Student: The target is Transmembrane and TPR repeat-containing protein 2, from Arthropoda, possibly just one domain of it.

Target sequence: MHKQPPPLCFHQSLTLPSFSITAYGNLANILSSQGKKEEAEWAYKKALSYRSNMADVHYNLGILFQEQKRYHEALQEYKLAIQFRPRMASE

Starting minibinder: DDKIAEFGAKFIQVIRNGGDPDLAKKFEEGLDLALEDDDFSDEEKDVLKKVRKLFKKLNKSKDPEERQDLQVQILEVFINYAEKALKKRQ

A model of the two together, with the target as the first chain:
């Protein structure tokens, strides 16, 4: 399957805030896979401090909370992920 | 627009693609060229030197946990640069 290249924001108009968002998100994903849950939470929240309306970051943070049995916090993040998800017409 | 952020984005592509050897080789070649390029400042070259040292270790490592630790370290170098640069510009 052909992997899709990163969005144009990485290659054509990459700004420092745009890079920080992506870098913290990728850092958080690696930390989460290492089981470093507190550090992963911090990194996800750093990404959100640059752009608070990222559906996939809220979703991943929700997963992280759920794995820790922090269900109320997970629910709040999932609600935000749904709220910020791009809508598909009549879907 | 930031030359170091562009290197950071390319590194992220390398790790997202499972360390594709062609992408890794191109990234390392880009580091070598930038370190000889007068358009990069001493500060920028210091960042890229740290990245190159860690990237060479990453390319030699076969231990998945060590590889992830090195990926984190490289991301932290780029992030630290970006945070400092954003403070100076604001």
């Amino acid at each position: 399957m052909h992997k899709q290249p990163p969005p144009l924001c990485f290659h054509q108009s990459l700004t420092l805030p745009s890079f920080s968002i992506t870098a913290y998100g990728n850092l958080a994903n690696i930390l989460s896979s290492q089981g470093k849950k507190e550090e992963a939470e911090w990194a996800y929240k750093k990404a959100l401090s640059y752009r608070s309306n990222m559906a996939d970051v809220h979703y991943n943070l929700g997963i992280l909370f759920q794995e820790q049995k922090r269900y109320h916090e997970a629910l709040q993040e999932y609600k935000l992920a749904i709220q910020f998800r791009p809508r598909m017409a009549s879907e | 627009d930031d030359k170091i952020a562009e290197f950071g984005a390319k590194f992220i592509q390398v790790i997202r693609n499972g360390g594709d050897p062609d992408l890794a080789k191109k990234f390392e070649e880009g580091l070598d060229l930038a370190l000889e390029d007068d358009d990069f400042s001493d500060e920028e070259k210091d960042v890229l030197k740290k990245v190159r040292k860690l990237f060479k270790k990453l390319n030699k490592s076969k231990d998945p946990e060590e590889r992830q630790d090195l990926q984190v370290q490289i991301l932290e170098v780029f992030i630290n640069y970006a945070e400092k640069a954003l403070k100076k510009r604001q």

All structures here are computed, and every verdict on binding is a prediction rather than a measurement.

The first trial mutates the binder with A5->M and L23->D. What do the original residues touch?

Tutor: A5, in helix 1, rests against target F19, while L23, in helix 2, has no steady target contact. The variant is predicted to bind much more weakly, and no reliable pose emerges. Methionine may crowd F19, or aspartate may destabilize the binder's fold. The starting design remains the running best.

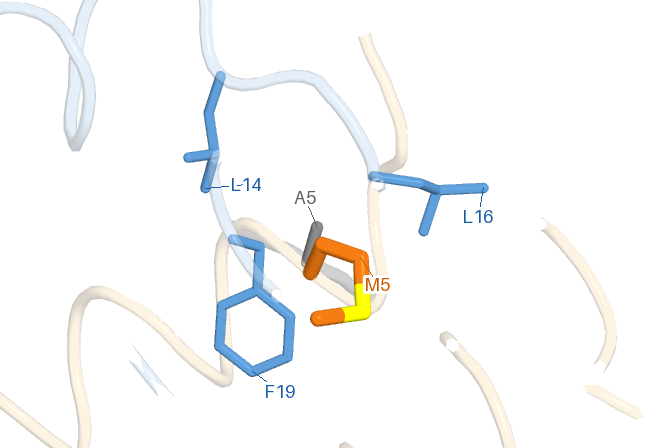
A5->M overlaid on the earlier pose near target L14, L16 and F19, with the old side chain gray, the new one orange and the target blue. Each close-up shows one of several predicted models, with close polar atoms joined by dashes; only those that persist from model to model count as bonds in the text.

Student: What about Q68->K, in helix 4?

Tutor: Q68 lies against target I30 and Q34 and hydrogen-bonds to target S33. With lysine, the design is predicted to bind more tightly and becomes the running best. Lysine, also long with a polar tip, makes the same contacts, so they don't explain the gain.

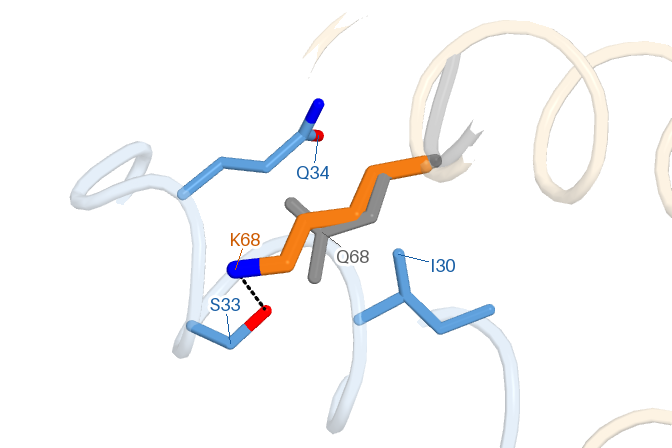
Q68->K beside target I30, S33 and Q34.

Student: Next come G30->S and S41->T.

Tutor: Neither G30, in helix 2, nor S41, in a loop, steadily touches the target. Predicted binding is about the same, so neither mutation is kept. The new residues also stay off the interface, which probably explains their lack of effect.

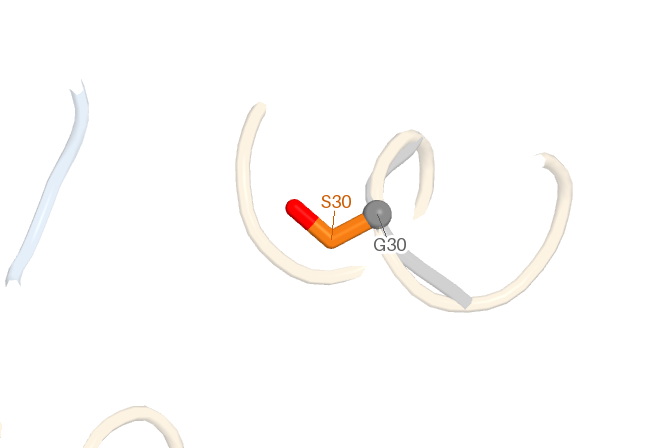
G30->S, with no target residue close enough to draw.

Student: And A82->K with A85->L?

Tutor: Both are in helix 4, A82 against target F19 and A85 against target L16. This pair is predicted to bind far more weakly. K82 still meets F19, but L85 has no steady contact, and binder L86 loses target P17. Added bulk or charge may disturb the helix's fit on this hydrophobic patch, though either mutation could be responsible.

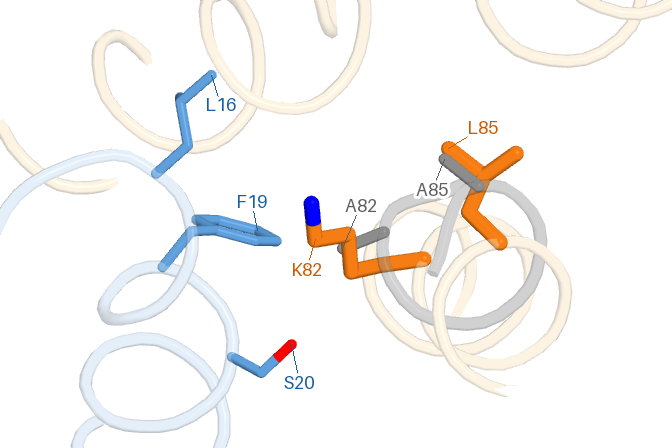
A82->K and A85->L near target L16, F19 and S20.

Student: How does A82->T fare alongside A9->L?

Tutor: A82 sits on target F19, and A9, in helix 1, only grazes target L14 and F19. The prediction is essentially unchanged, and the running best stays. L9 now presses on F19, and T82 on F19 and target L16. Binder A5 gains target T15 and L16, and binder I79 gains F19. There seems to be room for these uncharged side chains, but extra contact brings no evident reward.

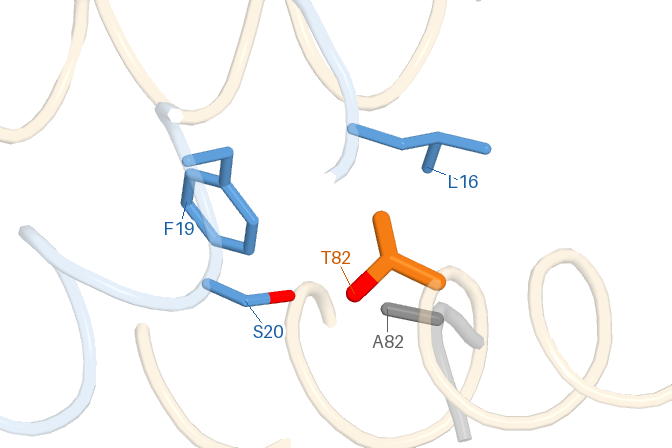
A82->T near target L16, F19 and S20.

Student: What happens with D2->R?

Tutor: D2, in the opening loop, leans on target L16 and forms a backbone-to-backbone hydrogen bond with target L14. Arginine is predicted to make the design bind more weakly. It hydrogen-bonds to target S13 instead, which apparently doesn't repay the loss of both earlier contacts.

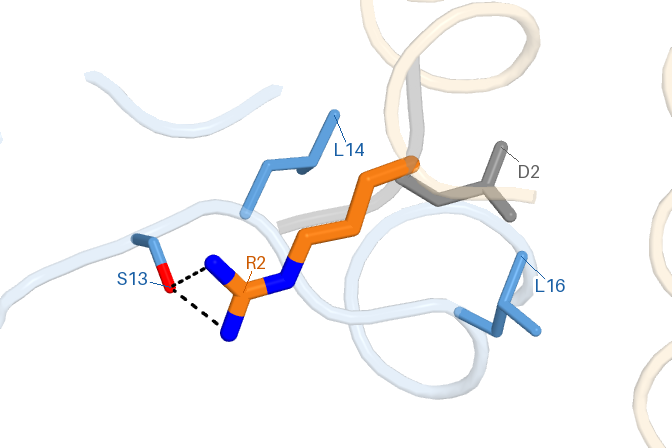
D2->R near target S13, L14 and L16.

Student: Then E6->Y and E65->L?

Tutor: E6, in helix 1, lies on target L14, and E65, in helix 4, just brushes target Q34. Much weaker binding is predicted. Y6 still meets L14, L65 has no steady contact, and binder Q13 picks up target F10. These shifts don't account for so large a drop, although losing two negative charges might matter.

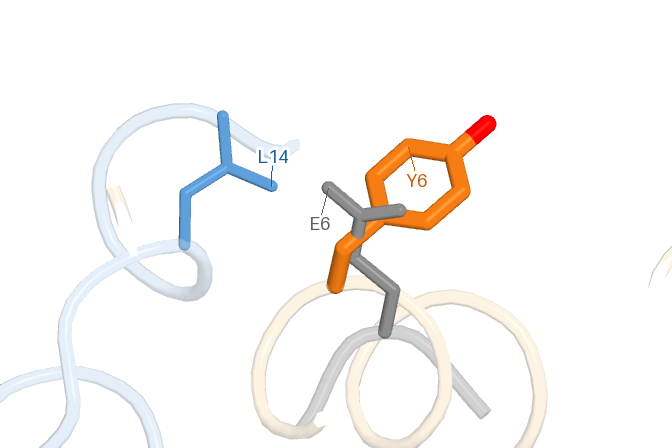
E6->Y beside target L14.

Student: Suppose K68->Y is combined with E83->D.

Tutor: K68 contacts target I30, S33 and Q34, while E83, further along helix 4, hydrogen-bonds to target Y24 and Y50. The result is predicted to bind much more weakly, without a trustworthy pose. Aspartate may be too short to reach both tyrosines, or a rigid ring may fit poorly at 68.

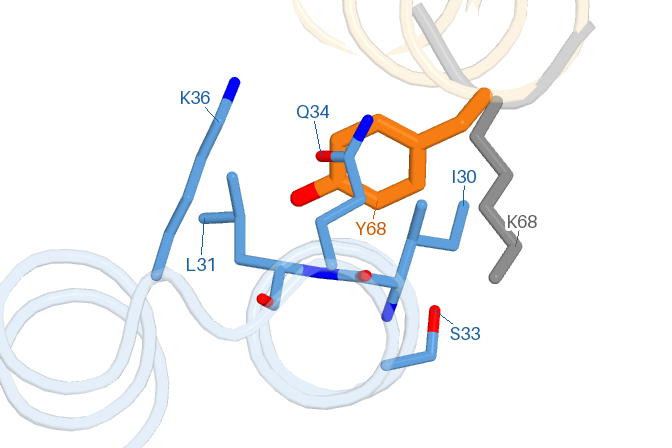
K68->Y overlaid on the earlier pose near target I30, S33, Q34 and K36.

Student: What of R16->I with E83->Y?

Tutor: R16, in helix 1, hydrogen-bonds to target N26, and E83 bonds to those two target tyrosines. The variant is expected to bind far more weakly, and its placement is uncertain. Isoleucine cannot hydrogen-bond through its side chain, and tyrosine replaces a carboxylate with a bulky ring. Both variants that change E83 fare badly, suggesting it matters, but neither isolates it.

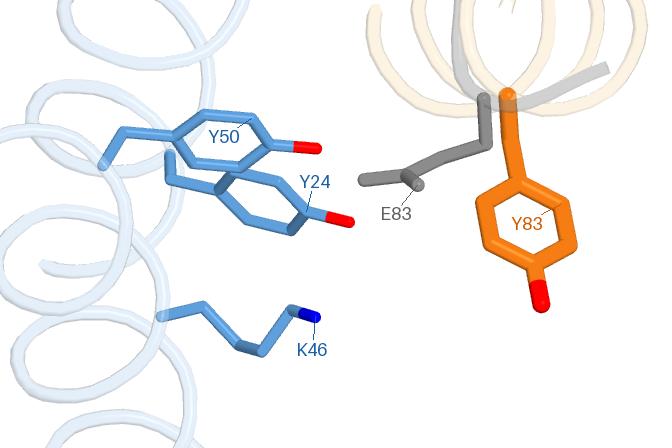
E83->Y overlaid on the earlier pose near target Y24, K46 and Y50.

Student: And R16->E together with R89->Q?

Tutor: R16 has its bond to target N26, while R89, at the end of helix 4, only skims target L16. This design is predicted to bind more tightly, so both mutations join K68 in the running best. E16 merely grazes N26, and Q89 still skims L16. The arginine's hydrogen bond is therefore dispensable here. Contacts don't explain the gain; a more negative binder may help, but neither mutation can take the credit alone.

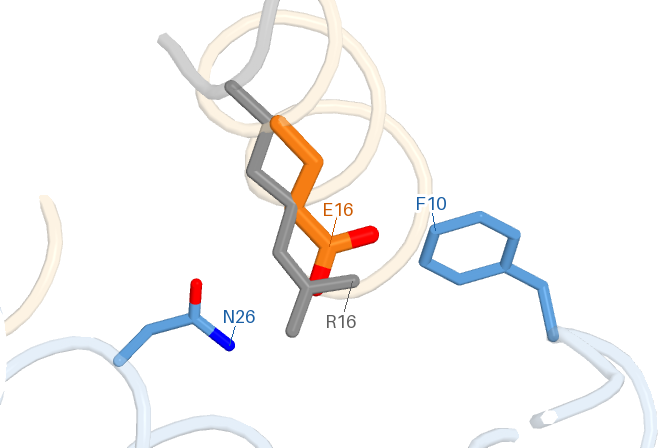
R16->E near target F10 and N26.

Student: How about A9->M and L86->E?

Tutor: A9 hardly reaches target F19, whereas L86, in helix 4, nestles against target L16, P17 and Y50. Predicted binding holds about level, and the pair is set aside. M9 meets target L14, F19 and T22. E86 keeps L16 and Y50, loses P17, and hydrogen-bonds to target S20 and Y50. Binder D1 and A5 gain target L14, but binder I79 loses target L27 and binder E83 loses its Y50 bond. Gains and losses may cancel.

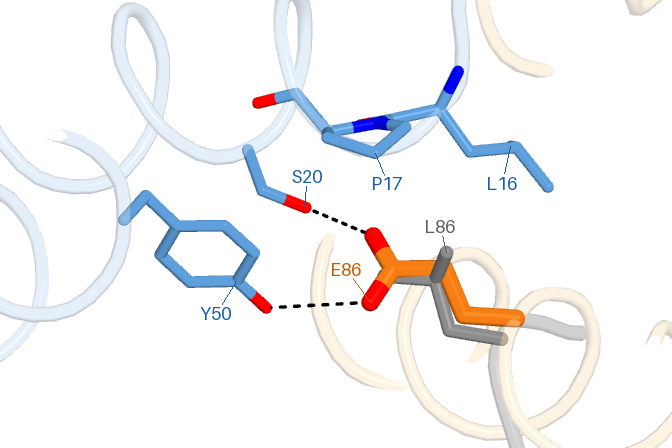
L86->E among target L16, P17, S20 and Y50.

Student: What do Q13->R and L75->S do?

Tutor: Q13, in helix 1, has no steady target contact, and L75, in helix 4, lies across target N26 and L27. Together they are predicted to make the design bind much more weakly. R13 finds no partner, and S75 only grazes target N26, L27 and I30, though binder V72 gains target L31. Serine probably leaves a gap, but arginine could contribute too.

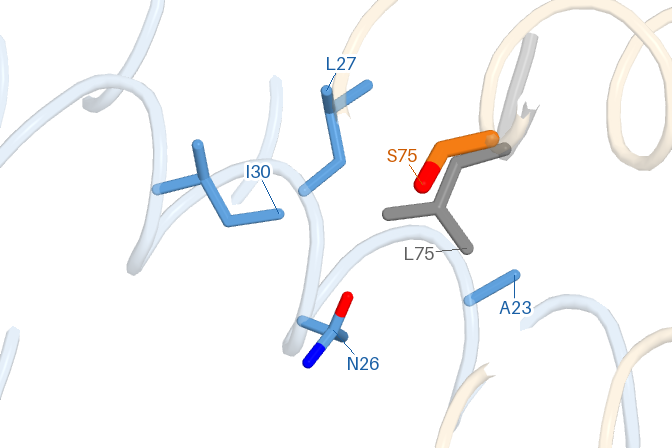
L75->S near target A23, N26, L27 and I30.

Student: And A9->M by itself?

Tutor: A9 starts with only a glancing contact to target F19. No real change in binding is predicted, so alanine stays. Methionine again reaches target L14, F19 and T22. Since it is neutral alone, L86->E was probably close to neutral as well.

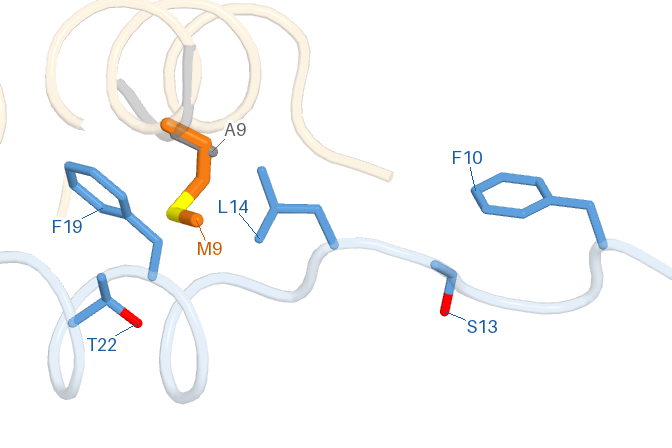
A9->M near target F10, L14, F19 and T22.

Student: What about L75->N?

Tutor: L75 covers target N26 and L27. The asparagine variant is predicted to bind more weakly. It hydrogen-bonds to N26 but gives up the L27 contact, and binder I12 loses target F19. Taken with the serine trial, this suggests that hydrophobic bulk is worth more here than a polar bond.

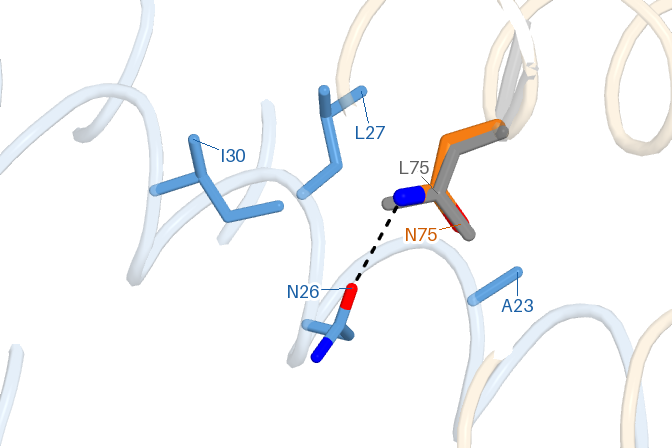
L75->N near target A23, N26, L27 and I30.

Student: How does S41->T do alone?

Tutor: S41 sits in a loop, clear of the target. Binding is predicted to stay much as it is, and serine is retained. Threonine makes no steady contact either, consistent with a tolerant position.

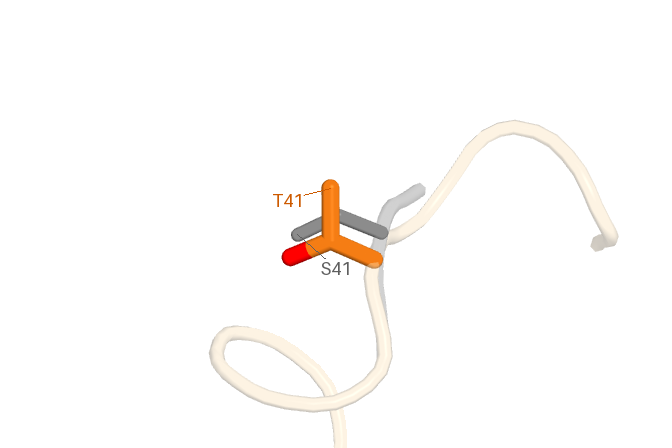
S41->T, with no target residue within drawing range.

Student: Now D2->G with I12->A?

Tutor: D2 leans on target L16, and I12, in helix 1, sits on target F19, T22 and A23. The pair is predicted to bind far more weakly. G2 has no steady contact, and A12 only brushes target T22 and N26. Binder I79 also loses target L27, and binder A85 loses L16. Trimming both side chains likely loosens the fit, in unknown shares.

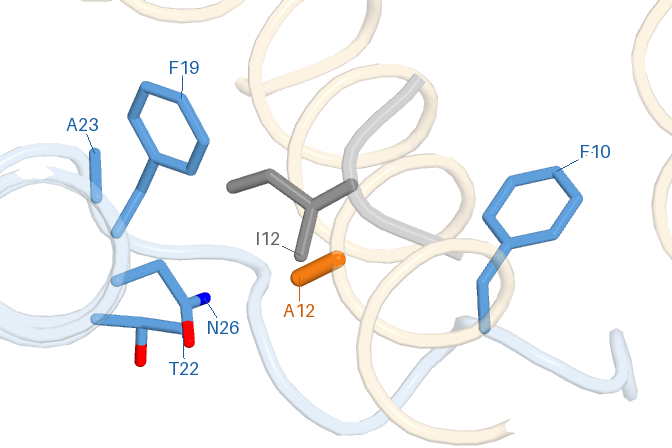
I12->A near target F19, T22, A23 and N26.

Student: And I12->H with K68->M?

Tutor: I12 covers target F19, T22 and A23; K68 lies on target I30 and Q34 and bonds to target S33. Here the design is predicted to bind much more weakly. H12 keeps T22 and hydrogen-bonds to target N26, but loses F19 and A23. M68 keeps I30 and Q34, yet lacks the polar tip for S33. Either loss could matter, though both variants at 12 are consistent with a need to cover F19.

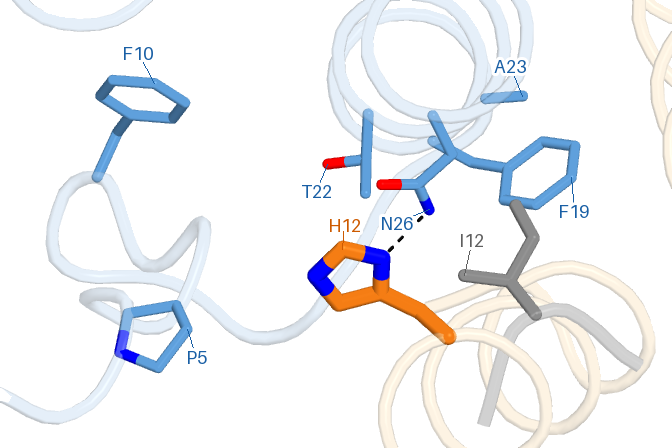
I12->H near target F19, T22, A23 and N26.

Student: What does V47->T change?

Tutor: V47, in helix 3, has no steady contact with the target. The variant is predicted to bind about equally well and isn't kept. Threonine, similar in shape, also stays off the interface. Binder A85 slips from target L16 at no apparent cost.

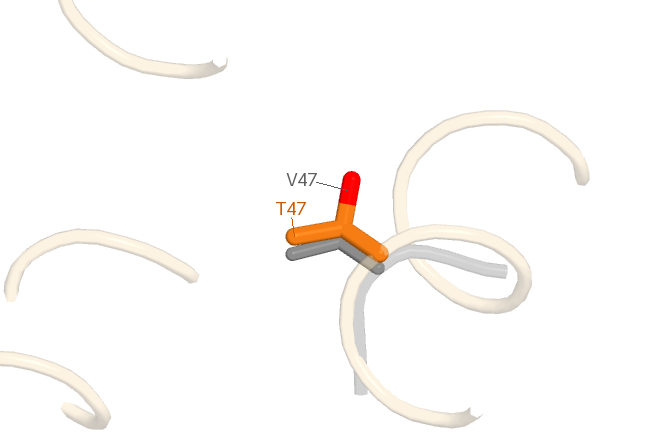
V47->T, with no target residue near enough to show.

Student: And Y81->I?

Tutor: Y81, in helix 4, rests on target L16. With isoleucine, the design is predicted to bind more weakly. I81 makes no steady contact, while binder D2 loses L16 and binder A5 loses target F19. The ring's reach may help seat the neighbouring contacts, so hydrophobicity alone seems insufficient.

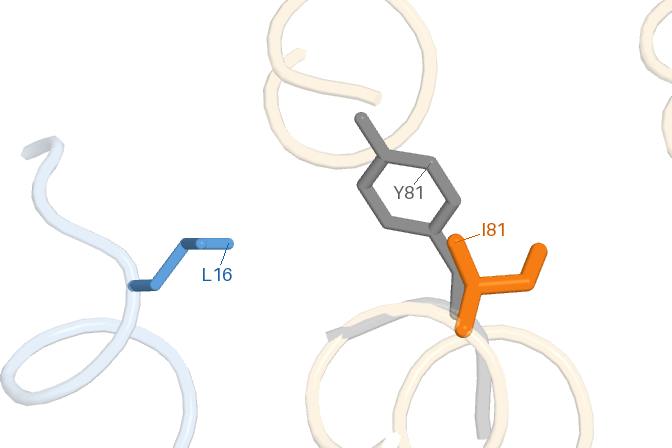
Y81->I beside target L16.

Student: Which design is best overall?

Tutor: The one carrying Q68->K, R16->E and R89->Q. It is predicted to bind much more tightly than the start, with a confidently modelled interface.

Its sequence is: DDKIAEFGAKFIQVIENGGDPDLAKKFEEGLDLALEDDDFSDEEKDVLKKVRKLFKKLNKSKDPEERKDLQVQILEVFINYAEKALKKQQ

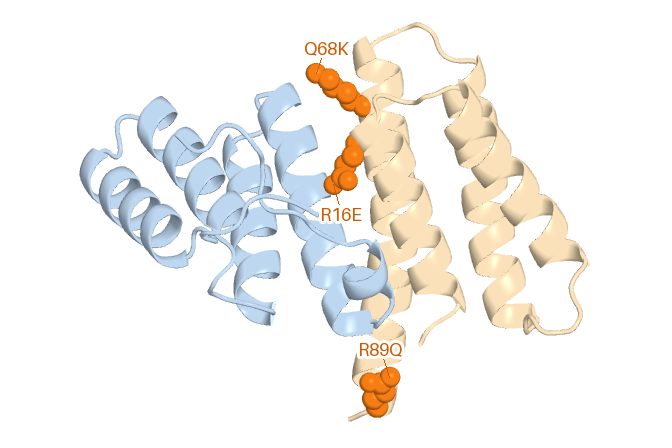
The whole final complex, with the target pale blue, the binder pale orange and side chains that differ from the start as orange spheres.

Student: So what does this target want from a binder?

Tutor: The predictions favor close, largely hydrophobic cover from helices 1 and 4. Binder A5, I12, F78 and A82 surround target F19; binder D2, Y81, A85 and L86 meet target L16; and binder V72, L75 and I79 cover target L27. The single mutations support leucine at 75, tyrosine at 81 and aspartate at 2. Paired mutations point, less firmly, to a branched hydrophobic residue at 12 and small ones at 5, 82 and 85.

Among polar contacts, they favor lysine at 68 beside target S33 and Q34, and probably glutamate at 83 for target Y24 and Y50. Binder E16 and Q89 are favored as a pair. Positions 9, 30, 41, 47 and 86 tolerate the substitutions tried, with no predicted gain.

Avoid shrinking the hydrophobic side chains that carry the interface, trading their packing for a lone hydrogen bond, or assuming that more contact means tighter predicted binding.